Researcher: The target is a RING-type domain-containing protein from Rhipicephalus: MNASGALRSLESFLPRRGYTYMLRGFNSPFLERRVVTFVSVMKSYYVCVICEAVAAKVWPLSCFHIVCDFCRNSLIGNLTDSVLRDGEALDETVLTGHSAVCPADSAPFKLDNLYIEPGDLSYLECELVLCLHADSGCRFVGQLRYLEYHYYNDCPFVPRIGYRSEDI

The starting nanobody, numbered sequentially, is: QVQLQESGGGLVQAGGSLRLSCAASGITSSFDLAAWYRQTPGKQRERIAIIFARGSSLYVDSVKGRFTISRDDAKNTMYLQMNSLIPEDTAVYYCNLYLDEGGKYQQFWGRGTQVTVSS

Predicted structure:
Amino acid sequence: MNASGALRSLESFLPRRGYTYMLRGFNSPFLERRVVTFVSVMKSYYVCVICEAVAAKVWPLSCFHIVCDFCRNSLIGNLTDSVLRDGEALDETVLTGHSAVCPADSAPFKLDNLYIEPGDLSYLECELVLCLHADSGCRFVGQLRYLEYHYYNDCPFVPRIGYRSEDI
Amino acid sequence: QVQLQESGGGLVQAGGSLRLSCAASGITSSFDLAAWYRQTPGKQRERIAIIFARGSSLYVDSVKGRFTISRDDAKNTMYLQMNSLIPEDTAVYYCNLYLDEGGKYQQFWGRGTQVTVSS
Repeated sequence: MNASGALRSLESFLPRRGYTYMLRGFNSPFLERRVVTFVSVMKSYYVCVICEAVAAKVWPLSCFHIVCDFCRNSLIGNLTDSVLRDGEALDETVLTGHSAVCPADSAPFKLDNLYIEPGDLSYLECELVLCLHADSGCRFVGQLRYLEYHYYNDCPFVPRIGYRSEDI
Repeated sequence: QVQLQESGGGLVQAGGSLRLSCAASGITSSFDLAAWYRQTPGKQRERIAIIFARGSSLYVDSVKGRFTISRDDAKNTMYLQMNSLIPEDTAVYYCNLYLDEGGKYQQFWGRGTQVTVSS
């Protein structure tokens, strides 16, 4: 636990650092495709292996890398239109075999795994994030689930009037 | 060095139950992901259950409702409770653990344990 008050004073003098990701699959229009800065680096099983978004809904591949719903749908769509191979010969049975390879490590996986219920990582809303205006000096550090409320109600760097069309 | 110790396999009558354990040693923190696989002769190894760091889990349809994966982070141990066993569950069962340290994946496999379900 940080020392109260004194540590907050020190933090106000230091630039905040974090790890920036786009979000997908959270049940929030505010968060969807939003670029957000997390306090800690996100574990690989929270991060889509294709688009590198932090995802609340994930499909684990055989190698335990994950894909988000957007990339899952793209993989399924691409394979219904064409067949992807990596270093293996294909024939007509492989074309209907519903297999692909992980782009990070070339490990094979069956597409049947992409038709199952996704892993629910909605608890990622408890992860600590910075305000969208941290670079402007906002000191908010809080759970992702509170970011929208802070942004619209408490952030001193969000103009309530006069900057709507150019707001970040 | 990470080592996996599986236990709990064996012969069981149809309708019976078994509990498999996979204890990990040589890790400094809790494992990130864990899974149970099974393999019958002549077939590819199948992942049947996976459990995430915070305890959510996924199952293939053939075991859903009968098998339960769980973890005990204090003991660095993963379990598979197998109920209502049928002869089609006969296989070698493997545990598989993943660690993600600084973005580098390391995967560890157990040696497998035989489960045989007799009618």

Modeller: All structures and effects on binding here are computed, not measured.

Researcher: Are p.Phe52Asp, p.Ala53Val, p.Asn96Arg and p.Tyr98Val worth making in the binder?

Modeller: Probably not; predicted binding falls sharply. Phe52 originally rests against target Val58 and Leu121, and Tyr98 against target Cys63 and Phe64. Losing both rings may uncover hydrophobic surface, but no reliable complex emerges to show it.

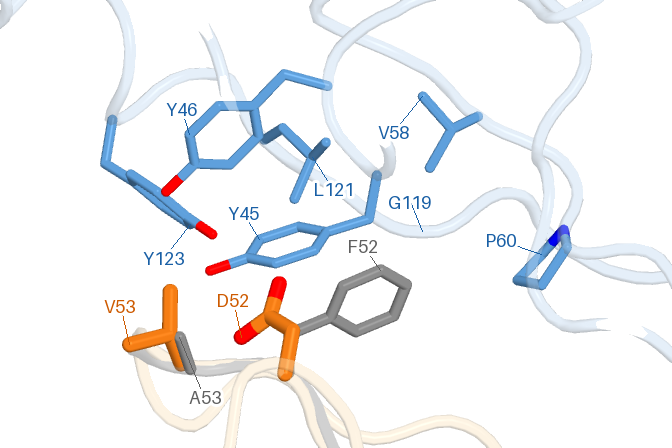
Replacements p.Phe52Asp and p.Ala53Val, overlaid on the earlier pose near target Tyr45, Val58 and Leu121, with old side chains gray, new ones orange and target residues blue. The close-ups each come from a single predicted structure, whose polar contacts are dashed; the text goes by what most predictions agree on, which may be fewer bonds.

Researcher: Evaluate p.Arg54Asn with p.Asn96Tyr: better, worse or equivalent?

Modeller: A much worse binder, by prediction. Neutral asparagine cannot keep Arg54's salt bridge to target Glu127, and tyrosine might crowd target Phe64. The pose is too uncertain to tell.

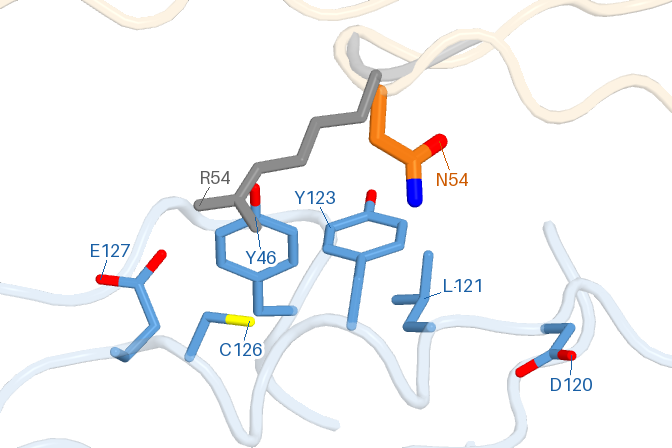
Replacement p.Arg54Asn, overlaid on the earlier pose near target Tyr123 and Glu127.

Researcher: Do p.Leu33Val, p.Ala35Leu, p.Tyr98Leu and p.Tyr105Lys weaken binding?

Modeller: Yes, greatly, in the model, leaving no dependable pose. All four original residues touch target Phe64, the two tyrosines also hydrogen-bonding to the target's backbone, so one patch may be disturbed from several sides.

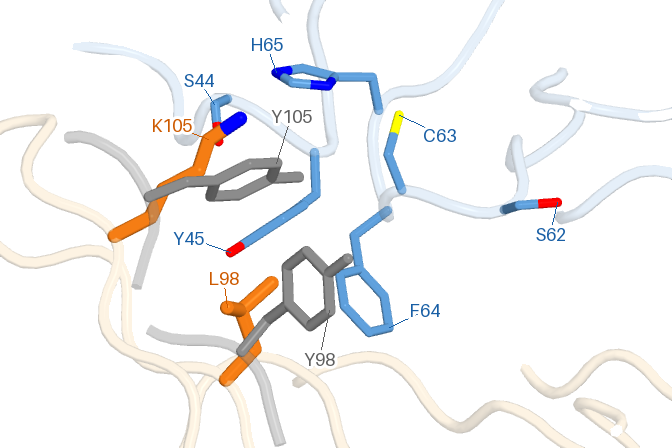
Replacements p.Tyr105Lys and p.Tyr98Leu near target Ser44, Cys63 and Phe64.

Researcher: Would p.Ile50Lys, p.Leu58Tyr, p.Asn96His and p.Tyr98Leu improve the binder?

Modeller: Probably not; it looks far worse, and its placement is unresolved. Ile50 lies against target Pro60 and Phe64, where lysine could bury a charge. The starting design stays.

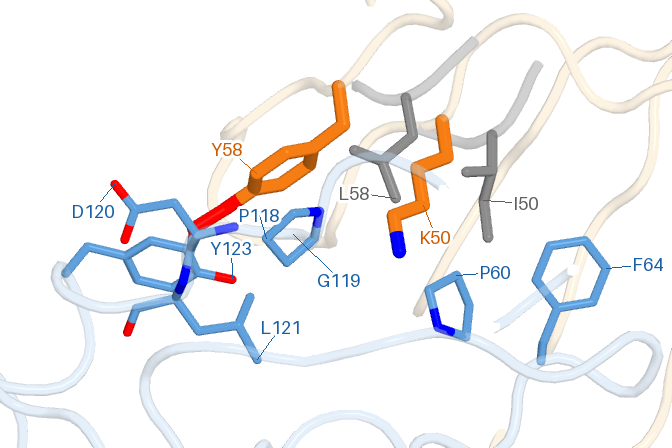
Replacements p.Leu58Tyr and p.Ile50Lys near target Pro60, Phe64 and Pro118.

Researcher: How do p.Ile50Phe and p.Leu58Ile affect recognition of the target?

Modeller: Predicted recognition improves greatly, making this the best design so far. Phe50 in CDR2 keeps target Pro60 and Phe64 as partners, perhaps covering their rings more fully. Ile58 retains target Pro60 and Pro118 and adds Ile116. The gain comes despite binder Asp32 losing its salt bridge to target Lys43.

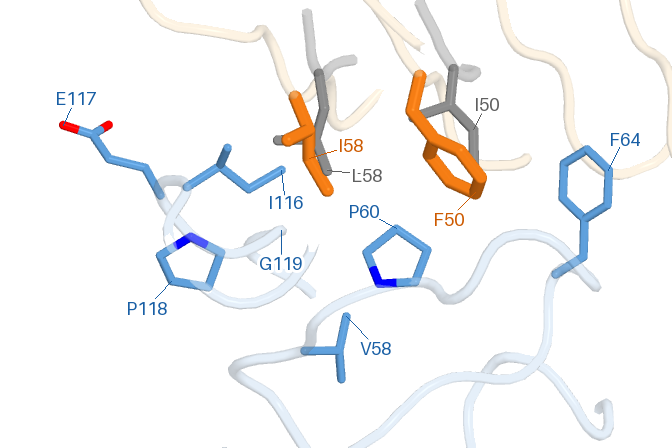
Replacements p.Leu58Ile and p.Ile50Phe near target Pro60, Phe64 and Ile116.

Researcher: From there, are p.Phe50Leu and p.Ile58Phe worthwhile?

Modeller: Probably not; a large loss of binding is predicted. Leu50 touches the same partners without a ring, while Phe58 trades target Ile116 for Gly119. Binder Asp32 regains its salt bridge, so shape may matter more than that charge pair.

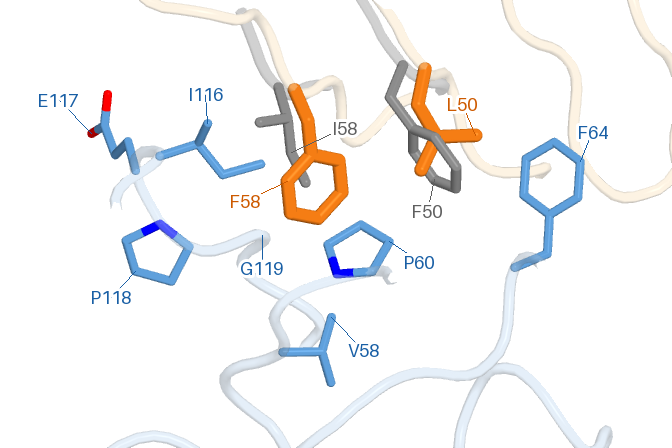
Replacements p.Ile58Phe and p.Phe50Leu near target Pro60, Phe64 and Gly119.

Researcher: Is the variant with p.Leu33Tyr and p.Tyr59Phe better, worse or equivalent?

Modeller: Far worse, as modelled, with no trustworthy pose. Leu33 in CDR1 sits against target Tyr45 and Phe64, where tyrosine may be too bulky. Binder Tyr59 only grazes target Ile116 beforehand.

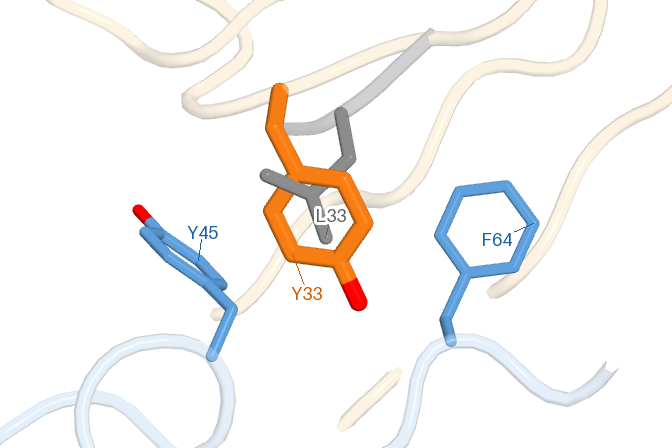
Replacement p.Leu33Tyr near target Tyr45 and Phe64.

Researcher: Does combining p.Phe50Tyr and p.Leu97Ser weaken binding?

Modeller: Yes, the predicted drop is steep, and the docking is uncertain. Tyrosine brings a hydroxyl toward hydrophobic target Pro60 and Phe64. Leu97 hardly meets the target, so serine there might instead unsettle the binder itself.

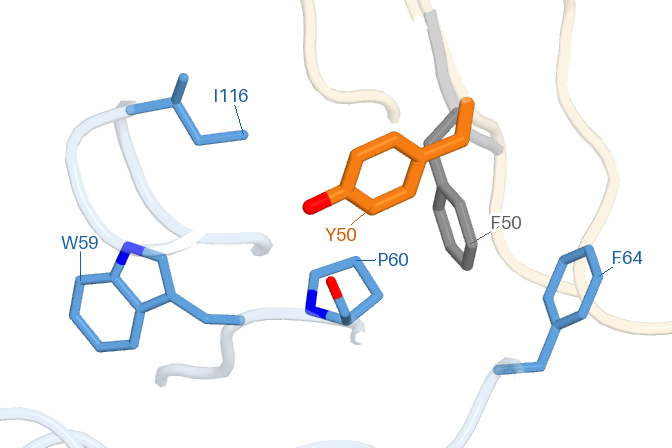
Replacement p.Phe50Tyr, overlaid on the earlier pose near target Pro60 and Phe64.

Researcher: Would p.Asp100Glu and p.Tyr105Arg make the binder better?

Modeller: Probably, yes; predicted binding rises, and both are kept. In the preceding best design, these CDR3 positions make little steady contact. Glu100 now hydrogen-bonds to target Lys43 and Ser44, and Arg105 to target Ser44, His65 and the Cys63 backbone. Longer reach plausibly helps. Binder Asp32 also recovers its salt bridge.

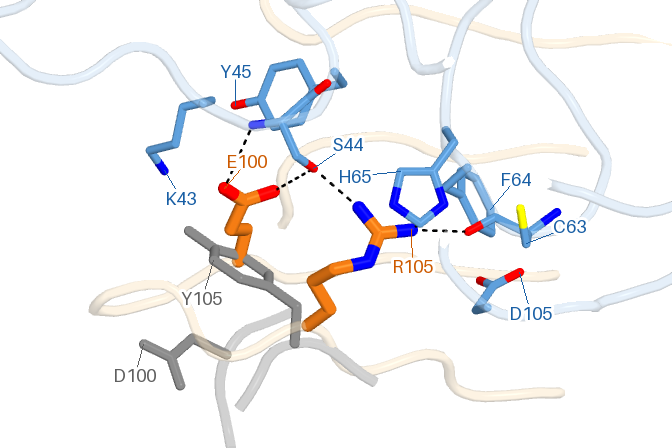
Replacements p.Tyr105Arg and p.Asp100Glu near target Lys43, Ser44 and His65.

Researcher: Help me understand how p.Ala53Pro, p.Arg54Lys, p.Ser56Val and p.Gln107Ile affect recognition.

Modeller: It improves in the prediction, and all four carry forward. Pro53 settles against target Tyr45, its backbone hydrogen-bonding to target Tyr123, which Lys54 touches as arginine did. Val56 gives up a hydrogen bond to lie along target Gly119, Asp120 and Tyr123. Ile107 likewise trades one for packing against target Cys63, retaining Phe64. Added nonpolar contact may explain the shared gain.

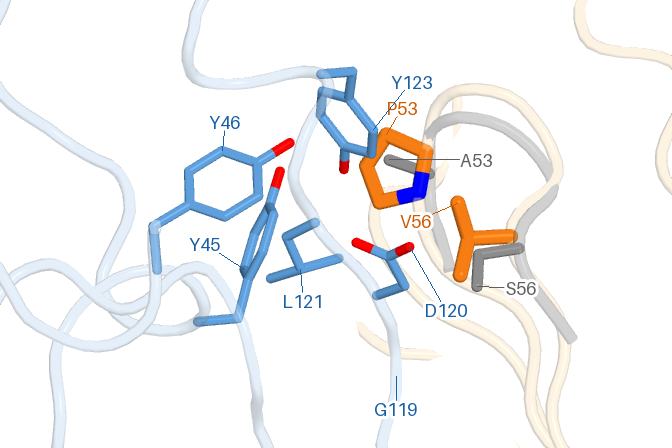
Replacements p.Ser56Val and p.Ala53Pro near target Tyr45, Asp120 and Tyr123.

Researcher: What about p.Leu33Asp, p.Phe50Asn, p.Tyr59Phe and p.Arg105Lys: worth it?

Modeller: Probably not; binding is predicted to fall. Asp33 puts charge against target Tyr45 and Phe64, Asn50 loses that phenylalanine, and Phe59 remains peripheral. Lys105 keeps the positive charge but loses the hydrogen bonds, suggesting arginine's branched tip matters.

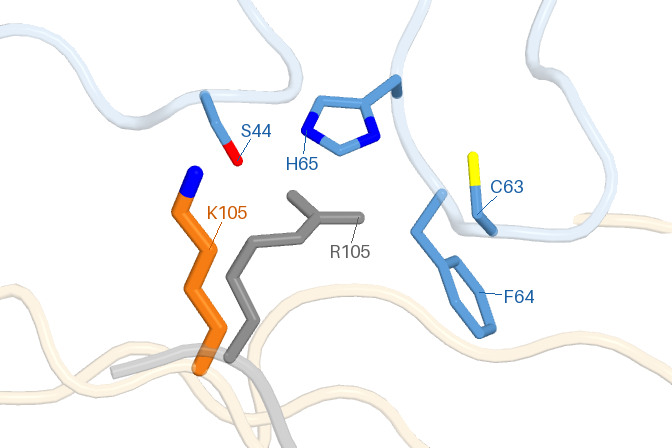
Replacement p.Arg105Lys near target Ser44, Cys63 and His65.

Researcher: Evaluate p.Phe50Leu, p.Lys54Thr, p.Leu97Gly and p.Tyr98His together.

Modeller: The prediction is a worse binder. Thr54 gains a hydrogen bond to target Tyr123, but His98 loses tyrosine's bond to target Ser44 and only brushes Tyr45 and Phe64. With smaller Leu50 and Gly97 too, the aromatic patch may be less well covered.

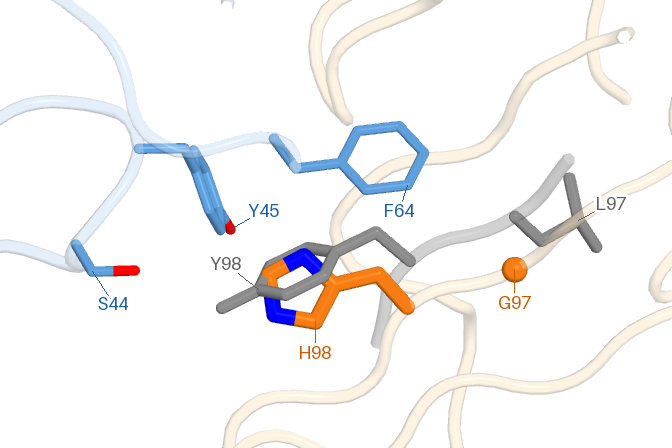
Replacements p.Tyr98His and p.Leu97Gly near target Ser44, Tyr45 and Phe64.

Researcher: Do p.Phe52Leu and p.Leu97Tyr weaken binding?

Modeller: Yes, according to the model. Phe52 spans target Val58, Pro60, Gly119 and Leu121, whereas leucine contacts Ile116 instead. Tyr97 still scarcely reaches target Phe64, apparently offering no compensation.

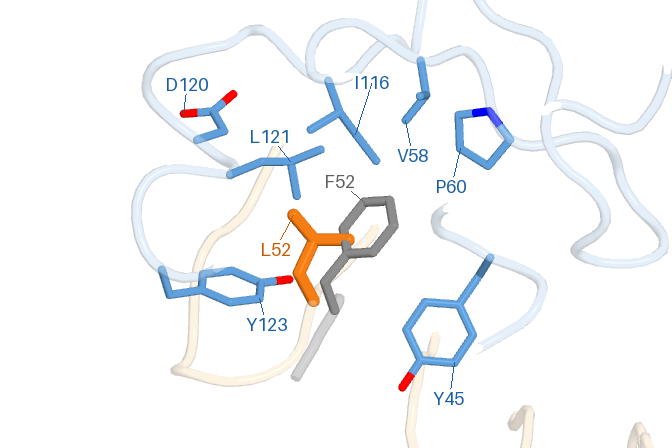
Replacement p.Phe52Leu near target Val58, Pro60, Ile116 and Leu121.

Researcher: Would p.Pro53Trp with p.Glu100Asp improve the binder?

Modeller: Probably not; it is predicted to be much worse. Trp53 hydrogen-bonds to target Tyr45 and Tyr46 but loses Tyr123. The shorter Asp100 gives up glutamate's bonds to target Lys43 and Ser44, and binder Asp32 and Tyr98 lose theirs to those residues.

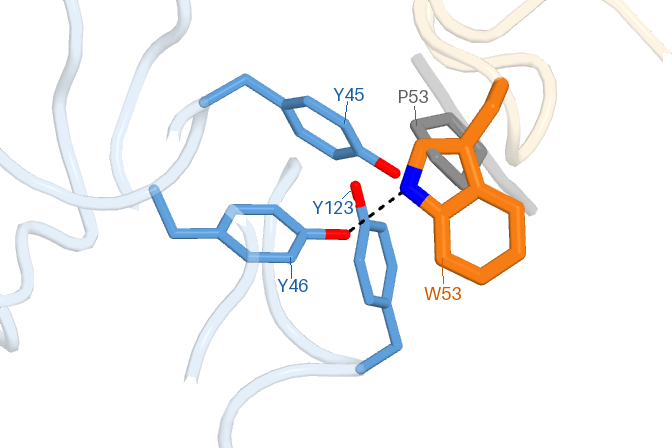
Replacement p.Pro53Trp near target Tyr45, Tyr46 and Tyr123.

Researcher: I wonder what p.Pro53Glu and p.Lys54Arg do to recognition.

Modeller: Predicted recognition is essentially the same, so neither is kept. Glu53 exchanges the bond to target Tyr123 for bonds to Tyr45 and Tyr46, and Arg54 forms a salt bridge with target Glu127. Trp53 makes the same exchange, hinting that the previous loss owes more to Asp100 or tryptophan's bulk.

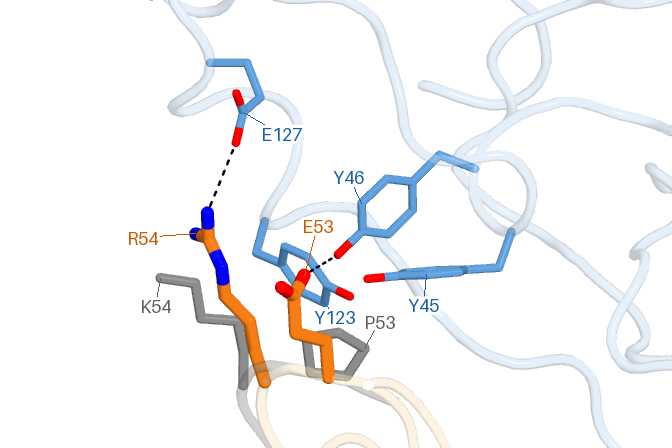
Replacements p.Pro53Glu and p.Lys54Arg near target Tyr45, Tyr46 and Glu127.

Researcher: Are p.Phe52Leu and p.Val56Asn worth trying together?

Modeller: Probably not; expected binding drops sharply. Leu52 again abandons the ring's partners, and Asn56 keeps target Asp120 but loses Gly119 and Tyr123. Binder Ile58 also leaves target Pro60, suggesting that CDR2 shifts.

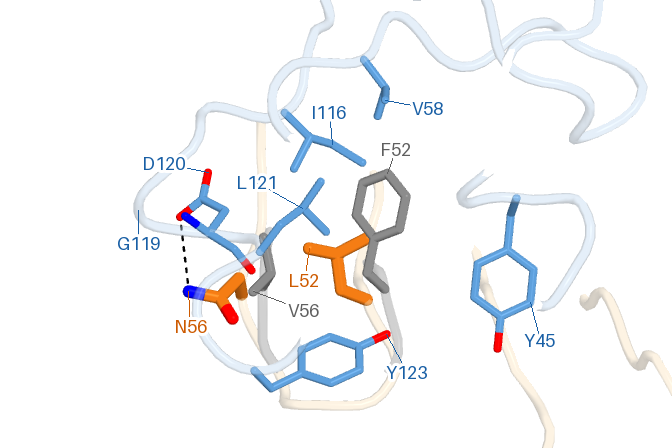
Replacements p.Phe52Leu and p.Val56Asn near target Ile116, Asp120 and Tyr123.

Researcher: Which design is best overall, and what does this target want?

Modeller: The best carries p.Ile50Phe, p.Ala53Pro, p.Arg54Lys, p.Ser56Val, p.Leu58Ile, p.Asp100Glu, p.Tyr105Arg and p.Gln107Ile. Its interface is confidently modelled, and its predicted binding far exceeds the start's: QVQLQESGGGLVQAGGSLRLSCAASGITSSFDLAAWYRQTPGKQRERIAFIFPKGVSIYVDSVKGRFTISRDDAKNTMYLQMNSLIPEDTAVYYCNLYLEEGGKRQIFWGRGTQVTVSS

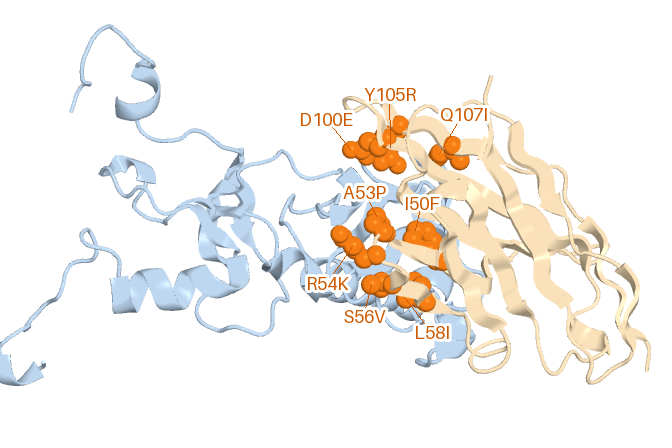
The final complex, target pale blue and binder pale orange, with side chains that differ from the start as orange spheres.

Modeller: No replacement is tested alone, so individual roles are inferred. The predictions favor hydrophobic cover of target Pro60, Phe64 and their surroundings, with phenylalanines at binder 50 and 52, Tyr98, and aliphatic Leu33, Val56, Ile58 and Ile107. At target Lys43, Ser44 and His65, they favor long hydrogen-bonding side chains, binder Glu100 and Arg105, supported by Asp32. Binder positions 53 and 54 allow some variety. The predictions argue against shrinking the aromatic rings, putting charged or polar groups at binder 33 or 50, and shortening 100 or swapping 105 to lysine.